# Designing a minibinder against an LSM domain protein

The target is an LSM domain-containing protein from Cytophagales.

Target sequence: MGTRQLRLNDSVQIRKRIQEFVGKTISIVLTDNTAMFGVLEKADESKIVLKNMRMKNVSYTFDKIAEVYFDTNA

Starting binder, 93 residues: SNEVALDFQAKFKKKVSKDKLRKLARKFKRELRKKFPAEIHILVRRDKKGNGHIVTFLALVPKKDEKDVIKFTKDFFNKNAKPLGIKSRLVPD

Predicted structure:
Amino acid sequence: MGTRQLRLNDSVQIRKRIQEFVGKTISIVLTDNTAMFGVLEKADESKIVLKNMRMKNVSYTFDKIAEVYFDTNA
Amino acid sequence: SNEVALDFQAKFKKKVSKDKLRKLARKFKRELRKKFPAEIHILVRRDKKGNGHIVTFLALVPKKDEKDVIKFTKDFFNKNAKPLGIKSRLVPD
């Protein structure tokens, strides 16, 4: 029995749906293939703000985000 | 707190299924947490730049354990799955 994982893998899906995940723990994969994990604090038309594992808020513009993952099992 | 955040990426051929990798990742998490006071998050994903899968581990561990966690992680994956490569880095900020 596996955990359901939601994957948004293009900019249109990410921009359209990211507001659904505000307040939730997500992973993002940047265009340089690095991954970040944290709580999605807010999102607007141009960027997201992610609270990372060190409890710091970091902004990412959508052009730097390749994928978003939401894991339904922590 | 004297903790560091580590980003590990282990790459695998596409023929290694994501389900198999998720099972391996769960085993890794259990074994790591037996040895180290670690908060760890695991993401199994497709490698967009190649044919295959990447297992990403984001771990928050005591600074004193950094080298041992890196060694443990490499030893675990080399023993259990023989990845194409393993990279580790400190996550800034």
């Amino acid at each position: 029995m596996g955990t359901r994982q939601l994957r948004l893998n293009d900019s249109v899906q990410i921009r359209k749906r990211i507001q659904e995940f505000v307040g939730k723990t997500i992973s993002i994969v940047l265009t340089d293939n690095t991954a970040m994990f944290g709580v999605l604090e807010k999102a607007d038309e141009s960027k997201i703000v992610l609270k990372n594992m060190r409890m710091k808020n970091v902004s990412y513009t959508f052009d730097k985000i390749a994928e978003v993952y939401f894991d339904t099992n922590a | 707190s004297n903790e560091v955040a580590l980003d590990f990426q282990a790459k695998f051929k596409k023929k290694v299924s994501k389900d198999k990798l998720r099972k391996l990742a769960r085993k890794f998490k259990r074994e790591l947490r037996k040895k180290f006071p670690a908060e760890i998050h695991i993401l199994v994903r497709r490698d967009k730049k190649g044919n295959g899968h990447i297992v990403t581990f984001l771990a928050l561990v005591p600074k004193k354990d950094e080298k041992d966690v890196i060694k443990f992680t490499k030893d675990f994956f080399n023993k259990n799955a023989k990845p194409l490569g393993i990279k580790s880095r400190l996550v800034p900020d």

The structures and binding effects described here may be plausible, but all are computed predictions, not measurements.

## Mutant 1: R45K+K49I

R45K+K49I was predicted to diminish binding sharply, and the complex could not be modelled reliably. On binder strand 2, R45 had rested against the target's V29 and Y69 and hydrogen-bonded to its N33, while binder K49 only grazed the target. Lysine keeps arginine's charge but lacks its flat, branched tip, a possible reason for the loss.

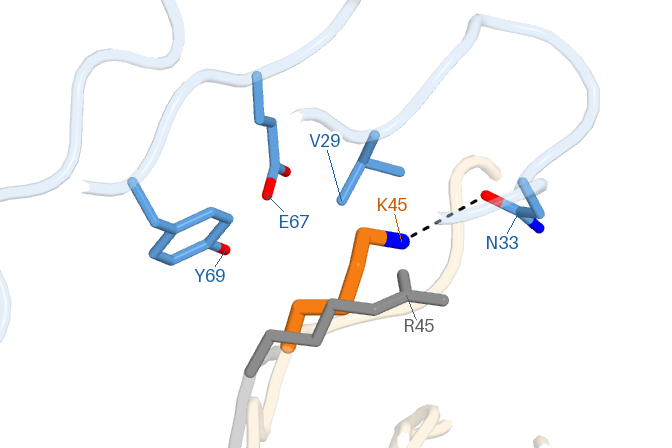
R45K near target V29, N33, E67 and Y69, with the old side chain gray, the new one orange and target residues blue. Here and below, any dashes link polar atoms that lie close in one sampled model; a bond that most other predictions lack is treated as absent in the text.

## Mutant 2: A5R+L43I

A5R+L43I was expected to hurt, and its placement on the target was uncertain. Binder A5 had skimmed target R54, so arginine there could bring like charges together. Binder L43, on strand 2, had leaned on target Y69, and isoleucine's earlier branch might fit that ring less well.

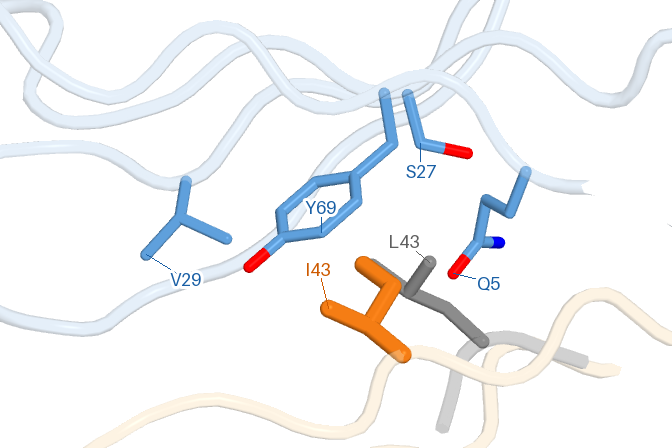
L43I near target Q5, S27, V29 and Y69.

## Mutant 3: K48S+L60Y

The predicted effect of K48S+L60Y was positive, making it the current lead. On binder strand 3, L60 had hardly reached target M53, whereas the larger tyrosine lay against both M53 and R54. Binder loop position 48 stayed peripheral, with serine removing a positive charge near target R7.

Binder E3 and E39 also gained salt bridges to target R54, and binder K18 a hydrogen bond to target Q5, though binder R45 lost its bonds to target N33. The tyrosine is a tempting explanation, but it was not tested alone.

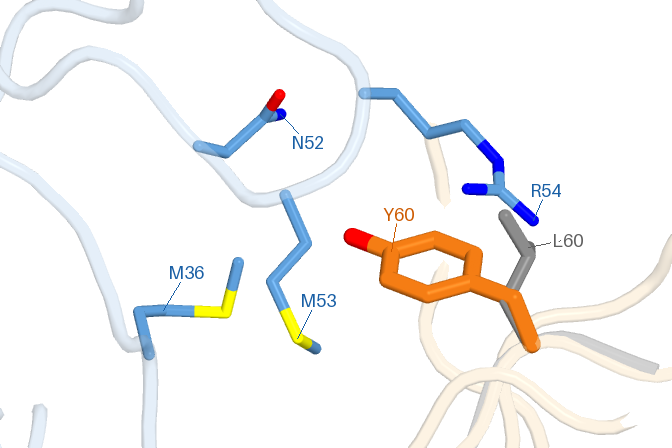
L60Y near target M36, N52, M53 and R54, with the old binder laid onto the new pose.

## Mutant 4: S48R+V91E

S48R+V91E was expected to hurt relative to the current lead. The binder's new R48 reached target A66 and E67, but binder R45 lost its salt bridge to E67, suggesting competition between the arginines. In another binder loop, V91 had nestled against target T34, while glutamate found no lasting partner. Binder R89 also lost its hydrogen bond to T34.

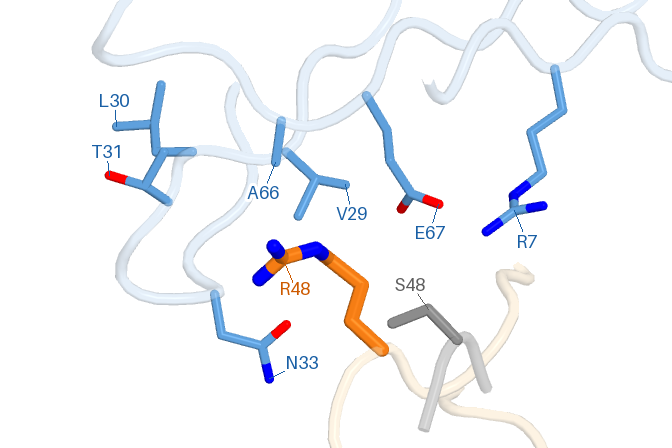
S48R near target R7, N33, A66 and E67.

## Mutant 5: L58V+V91E

L58V+V91E had a strongly negative predicted effect. On binder strand 3, L58 had sat against target M36 and M53, but the shorter valine merely brushed target A35. Binder position 91 traded its contact with target T34 for a faint one with M36. Thinning both nonpolar contacts together probably contributed.

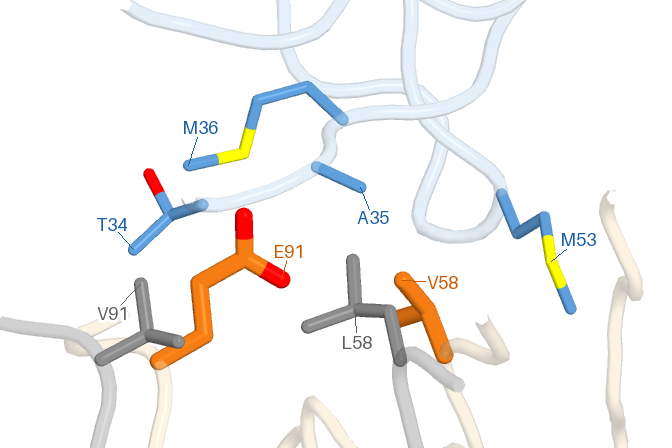
L58V+V91E near target T34, A35, M36 and M53.

## Mutant 6: E39L+L43F

E39L+L43F was predicted to diminish binding greatly. On binder strand 2, E39 had touched target M53 and paired with target R54, and leucine held on to neither. Binder F43 met the same target residues as L43, S27 and Y69, so its extra bulk brought no new partner. Binder K18 and T56 also lost contacts, hinting at a wider shift.

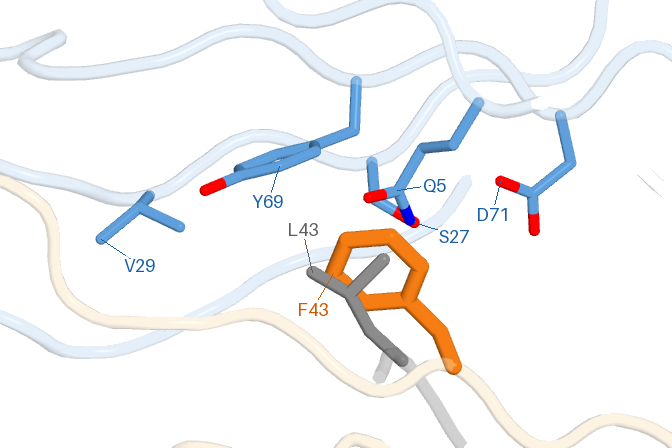
L43F near target S27, V29 and Y69.

## Mutant 7: V44T+L58A

V44T+L58A was expected to hurt. Position 44, on binder strand 2, kept its hydrogen bond to target Q5, which uses the binder's backbone. Binder A58 only skimmed target A35 and M53, where leucine had made firm contact with M36 and M53. That lost nonpolar surface seemed the likelier cause, though binder R89 and V91 also let go of target T34.

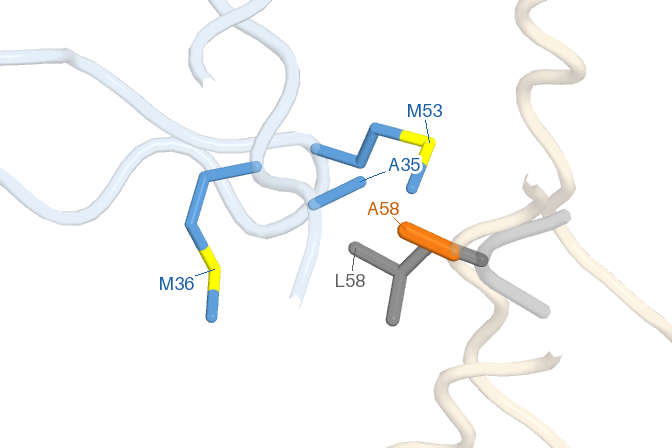
L58A near target A35, M36 and M53.

## Mutant 8: R22H+L43Y

For R22H+L43Y, the predicted effect was heavily negative, with no dependable model of the complex. R22, on binder helix 1, had only glanced off target Q5. Binder L43 was more engaged, against target S27 and Y69, and a tyrosine may have been too bulky there.

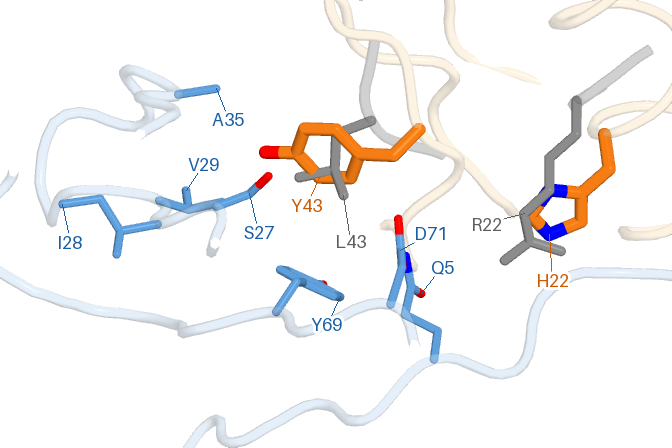
R22H+L43Y near target Q5, S27, V29 and Y69.

## Mutant 9: L43F+R89D

L43F+R89D was expected to hurt badly. Binder F43 kept target S27 and Y69 and added A35. On binder strand 4, however, R89 had formed a salt bridge with target D32 and a hydrogen bond with target T34, and aspartate lost both. Reversing the charge beside D32 is a plausible cause, although the phenylalanine could share the blame.

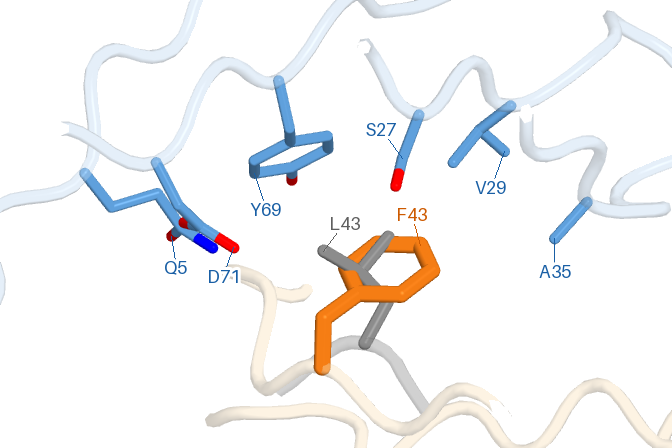
L43F near target S27, A35 and Y69.

## Mutant 10: E3P+R89H

E3P+R89H was predicted to diminish binding steeply, leaving the binder's position in doubt. The substitutions removed the side chains that linked binder E3 to target R54 and binder R89 to target D32. Histidine is shorter than arginine and mostly neutral, and proline may also have disturbed binder strand 1.

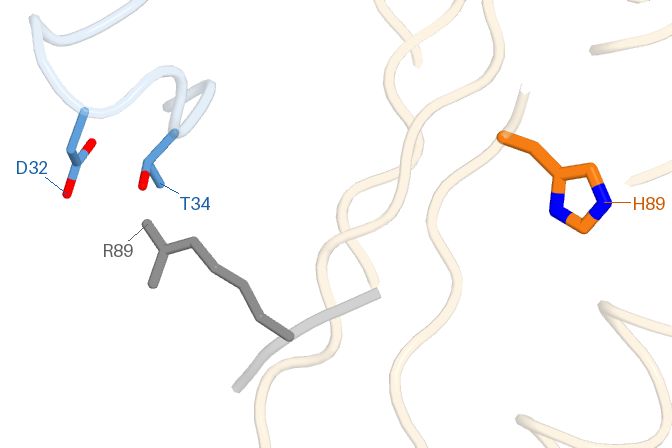
R89H near target D32 and T34, with the mutant laid onto the earlier design's pose.

## Mutant 11: Q9M+L43A

The predicted effect of Q9M+L43A was large and negative, and no trustworthy complex emerged. On binder strand 1, Q9 had hydrogen-bonded to the backbone of target N33, something methionine's side chain cannot reproduce. Alanine at binder position 43 would probably leave a gap beside target S27 and Y69.

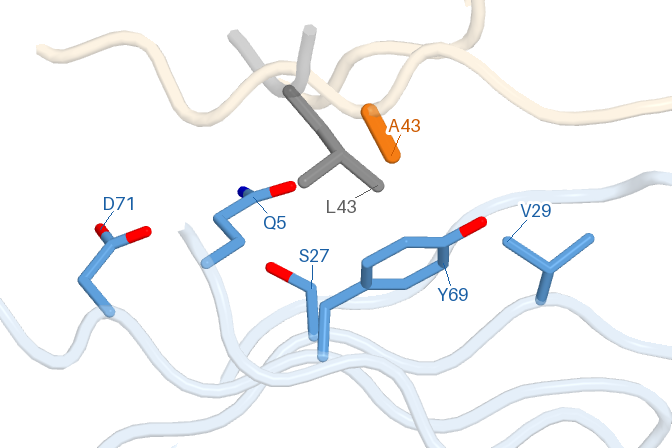
L43A near target S27, V29 and Y69.

## Mutant 12: D7N+E39R

D7N+E39R was predicted to leave binding about the same and was not kept. On binder strand 1, D7 had touched target T34, while asparagine moved to target A35 and hydrogen-bonded to its backbone. Binder R39 gave up glutamate's salt bridge and brought a like charge near target R54, but bonded to the backbone of target M53. Binder L43 and L58 also reached target F37, so gains and losses may have cancelled.

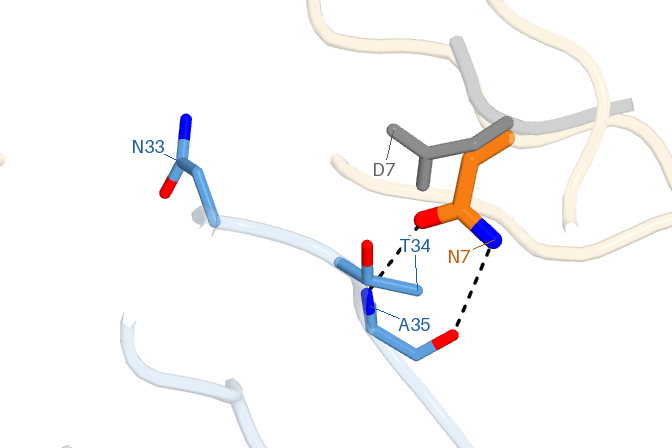
D7N near target N33, T34 and A35.

## Mutant 13: L43A+S48T

L43A+S48T was expected to hurt considerably, with no convincing bound arrangement. Binder S48 had made only marginal contact with target R7 and E67, and threonine is a modest change. Suspicion therefore fell on binder position 43, where alanine removed most of the side chain resting on target S27 and Y69.

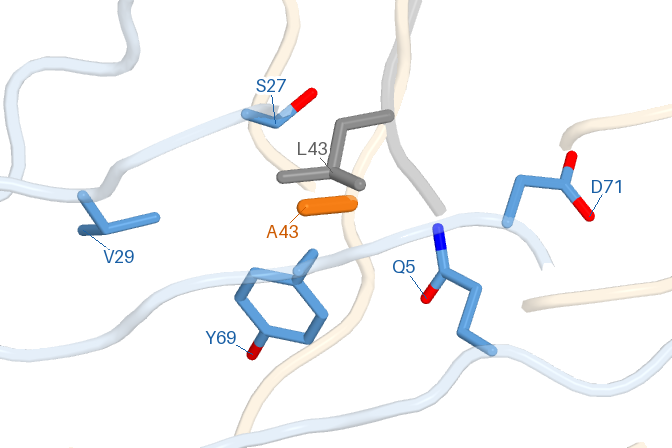
L43A beside target Q5, S27 and Y69.

## Mutant 14: E39I+I40W

E39I+I40W was predicted to diminish binding. Binder I39 stayed against target M53 but could not form glutamate's salt bridge with target R54. Next along strand 2, binder W40 grazed M53 just as isoleucine had. Nonpolar residues at 39 may suit the charged neighborhood poorly, or the tryptophan may have strained the binder.

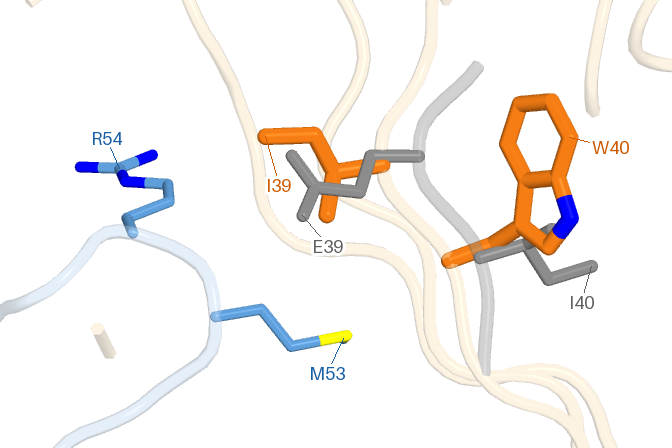
E39I+I40W near target M53 and R54.

## Mutant 15: H41W+R45L

H41W+R45L had a severely negative predicted effect, and the binder could not be placed with confidence. On binder strand 2, H41 had hydrogen-bonded to target S27 and fitted against target F37 and M53, a space tryptophan might overfill. Leucine at binder position 45 could still offer nonpolar contact to target V29 and Y69, but no salt bridge to E67.

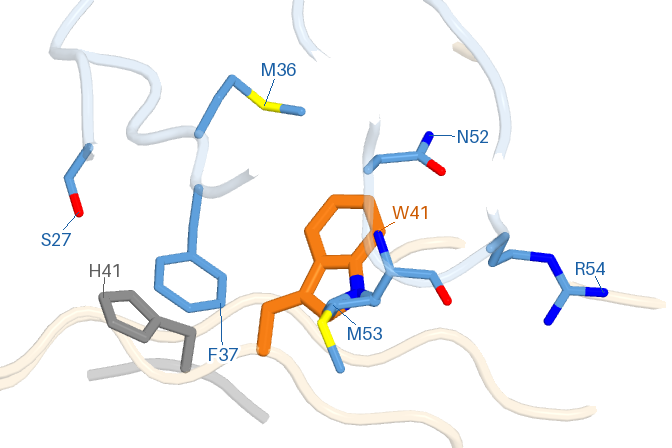
H41W near target S27, F37 and M53.

## Mutant 16: E39R+H41N

E39R+H41N was predicted to boost binding and became the current lead. Binder N41 lost histidine's hydrogen bond to target S27 but stayed against F37 and M53. Binder R39 exchanged contact with M53 and a salt bridge to target R54 for a like-charge encounter with R54. These local changes do not explain the gain.

Elsewhere, binder L43 reached target F37, and binder Q9 and R45 gained hydrogen bonds to target N33, while binder R89 and V91 released target T34. The smaller asparagine may have let the binder settle differently.

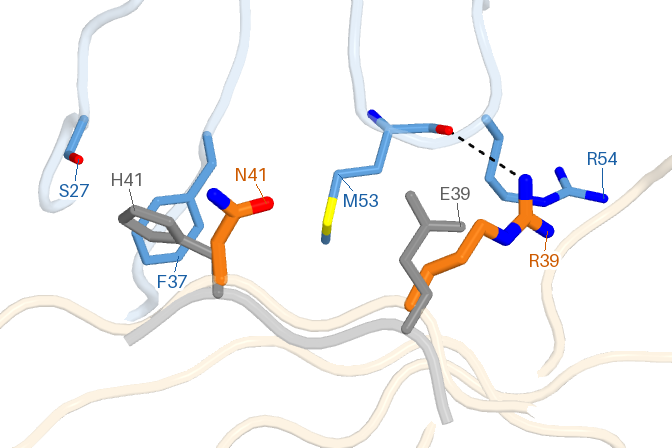
E39R+H41N near target S27, F37, M53 and R54.

## Mutant 17: T56H+V91E

T56H+V91E was expected to help, and it took over as the current lead. On binder strand 3, T56 had touched target A35, while histidine covered both T34 and A35 and hydrogen-bonded to the A35 backbone. Binder D7 gained similar contacts.

Binder V91 by now lay against target R54, and glutamate made a salt bridge and a backbone hydrogen bond there. In mutants 4 and 5, V91E had replaced a valine sitting on target T34, so its value may depend on which partner the loop faces.

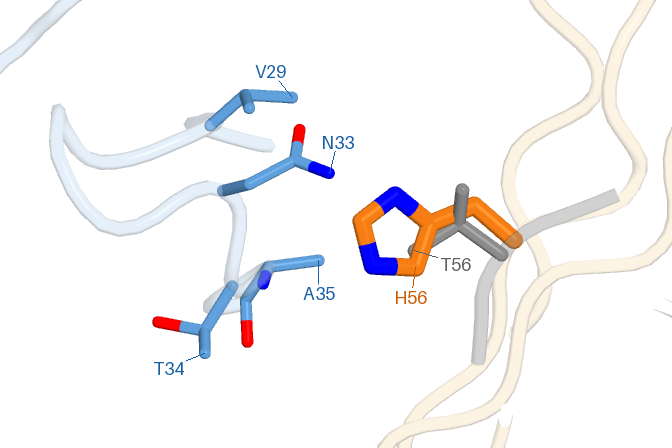
T56H near target N33, T34 and A35.

## Mutant 18: L58V+Y60L

The predicted effect of L58V+Y60L was roughly neutral, and the current lead stayed. Binder V58 kept target F37 and M53 and added A35, unlike in mutant 5. Binder L60 retained tyrosine's contacts with target M53 and R54, so smaller side chains apparently sufficed here. Binder H56 lost its hydrogen bond to A35 and binder D93 its salt bridge to R54, while the like-charge encounter between binder R39 and R54 disappeared.

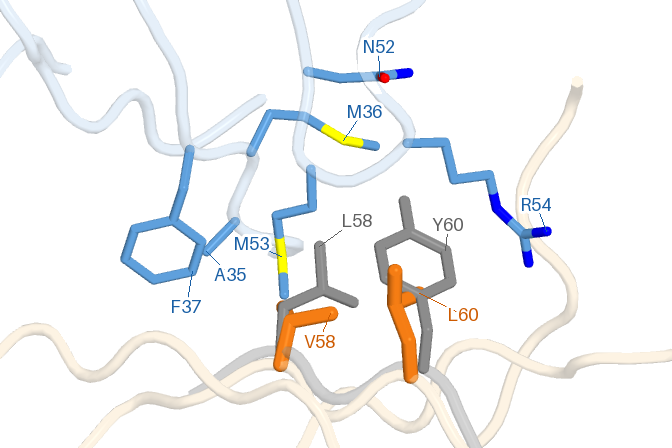
L58V+Y60L near target A35, F37, M53 and R54.

## The final design

Mutant 17 was the best overall, carrying E39R+H41N+K48S+T56H+Y60 with V91E, where Y60 came from L60Y. It had a confidently modelled interface and was predicted to bind far better than the starting binder.

Final sequence: SNEVALDFQAKFKKKVSKDKLRKLARKFKRELRKKFPARINILVRRDSKGNGHIVHFLAYVPKKDEKDVIKFTKDFFNKNAKPLGIKSRLEPD

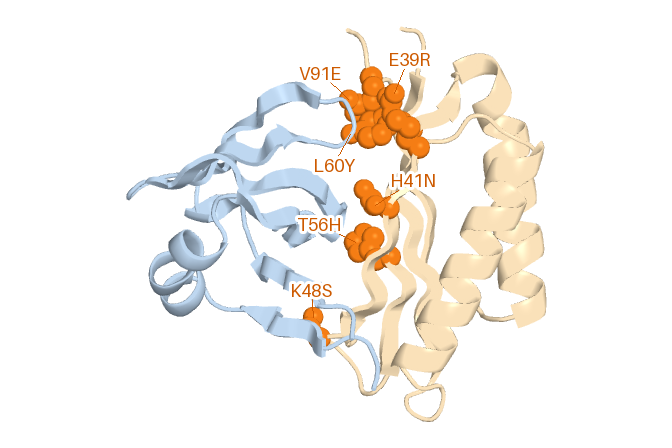
The final complex, with the target pale blue, the binder pale orange and side chains that differ from the start shown as orange spheres.

## What this target wants

The predictions favor a nonpolar center, with binder L43 against target S27, F37 and Y69, and binder L58 and Y60 over target M53. Every mutant replacing L43 was expected to hurt, whether with alanine, isoleucine or an aromatic residue. Positions 58 and 60 tolerated valine and leucine together in the last lead, though shrinking 58 accompanied predicted losses earlier.

Around that center, they favor polar side chains: a compact asparagine at binder position 41, histidine at 56 and aspartate at 7 for the backbone of target A35, and glutamine at 9 for target N33. Arginine at binder position 45 suits its mixed surroundings, lying along target V29 and Y69 while bonding to N33 and E67.

Target R54 drew the binder's acidic E3, E91 and D93, yet arginine at binder position 39 was tolerated nearby. The predictions argue against nonpolar residues at 39, tryptophan at 41, arginine at 48, and replacing R45 or R89. Because every substitution came with a partner, each of these preferences remains an inference.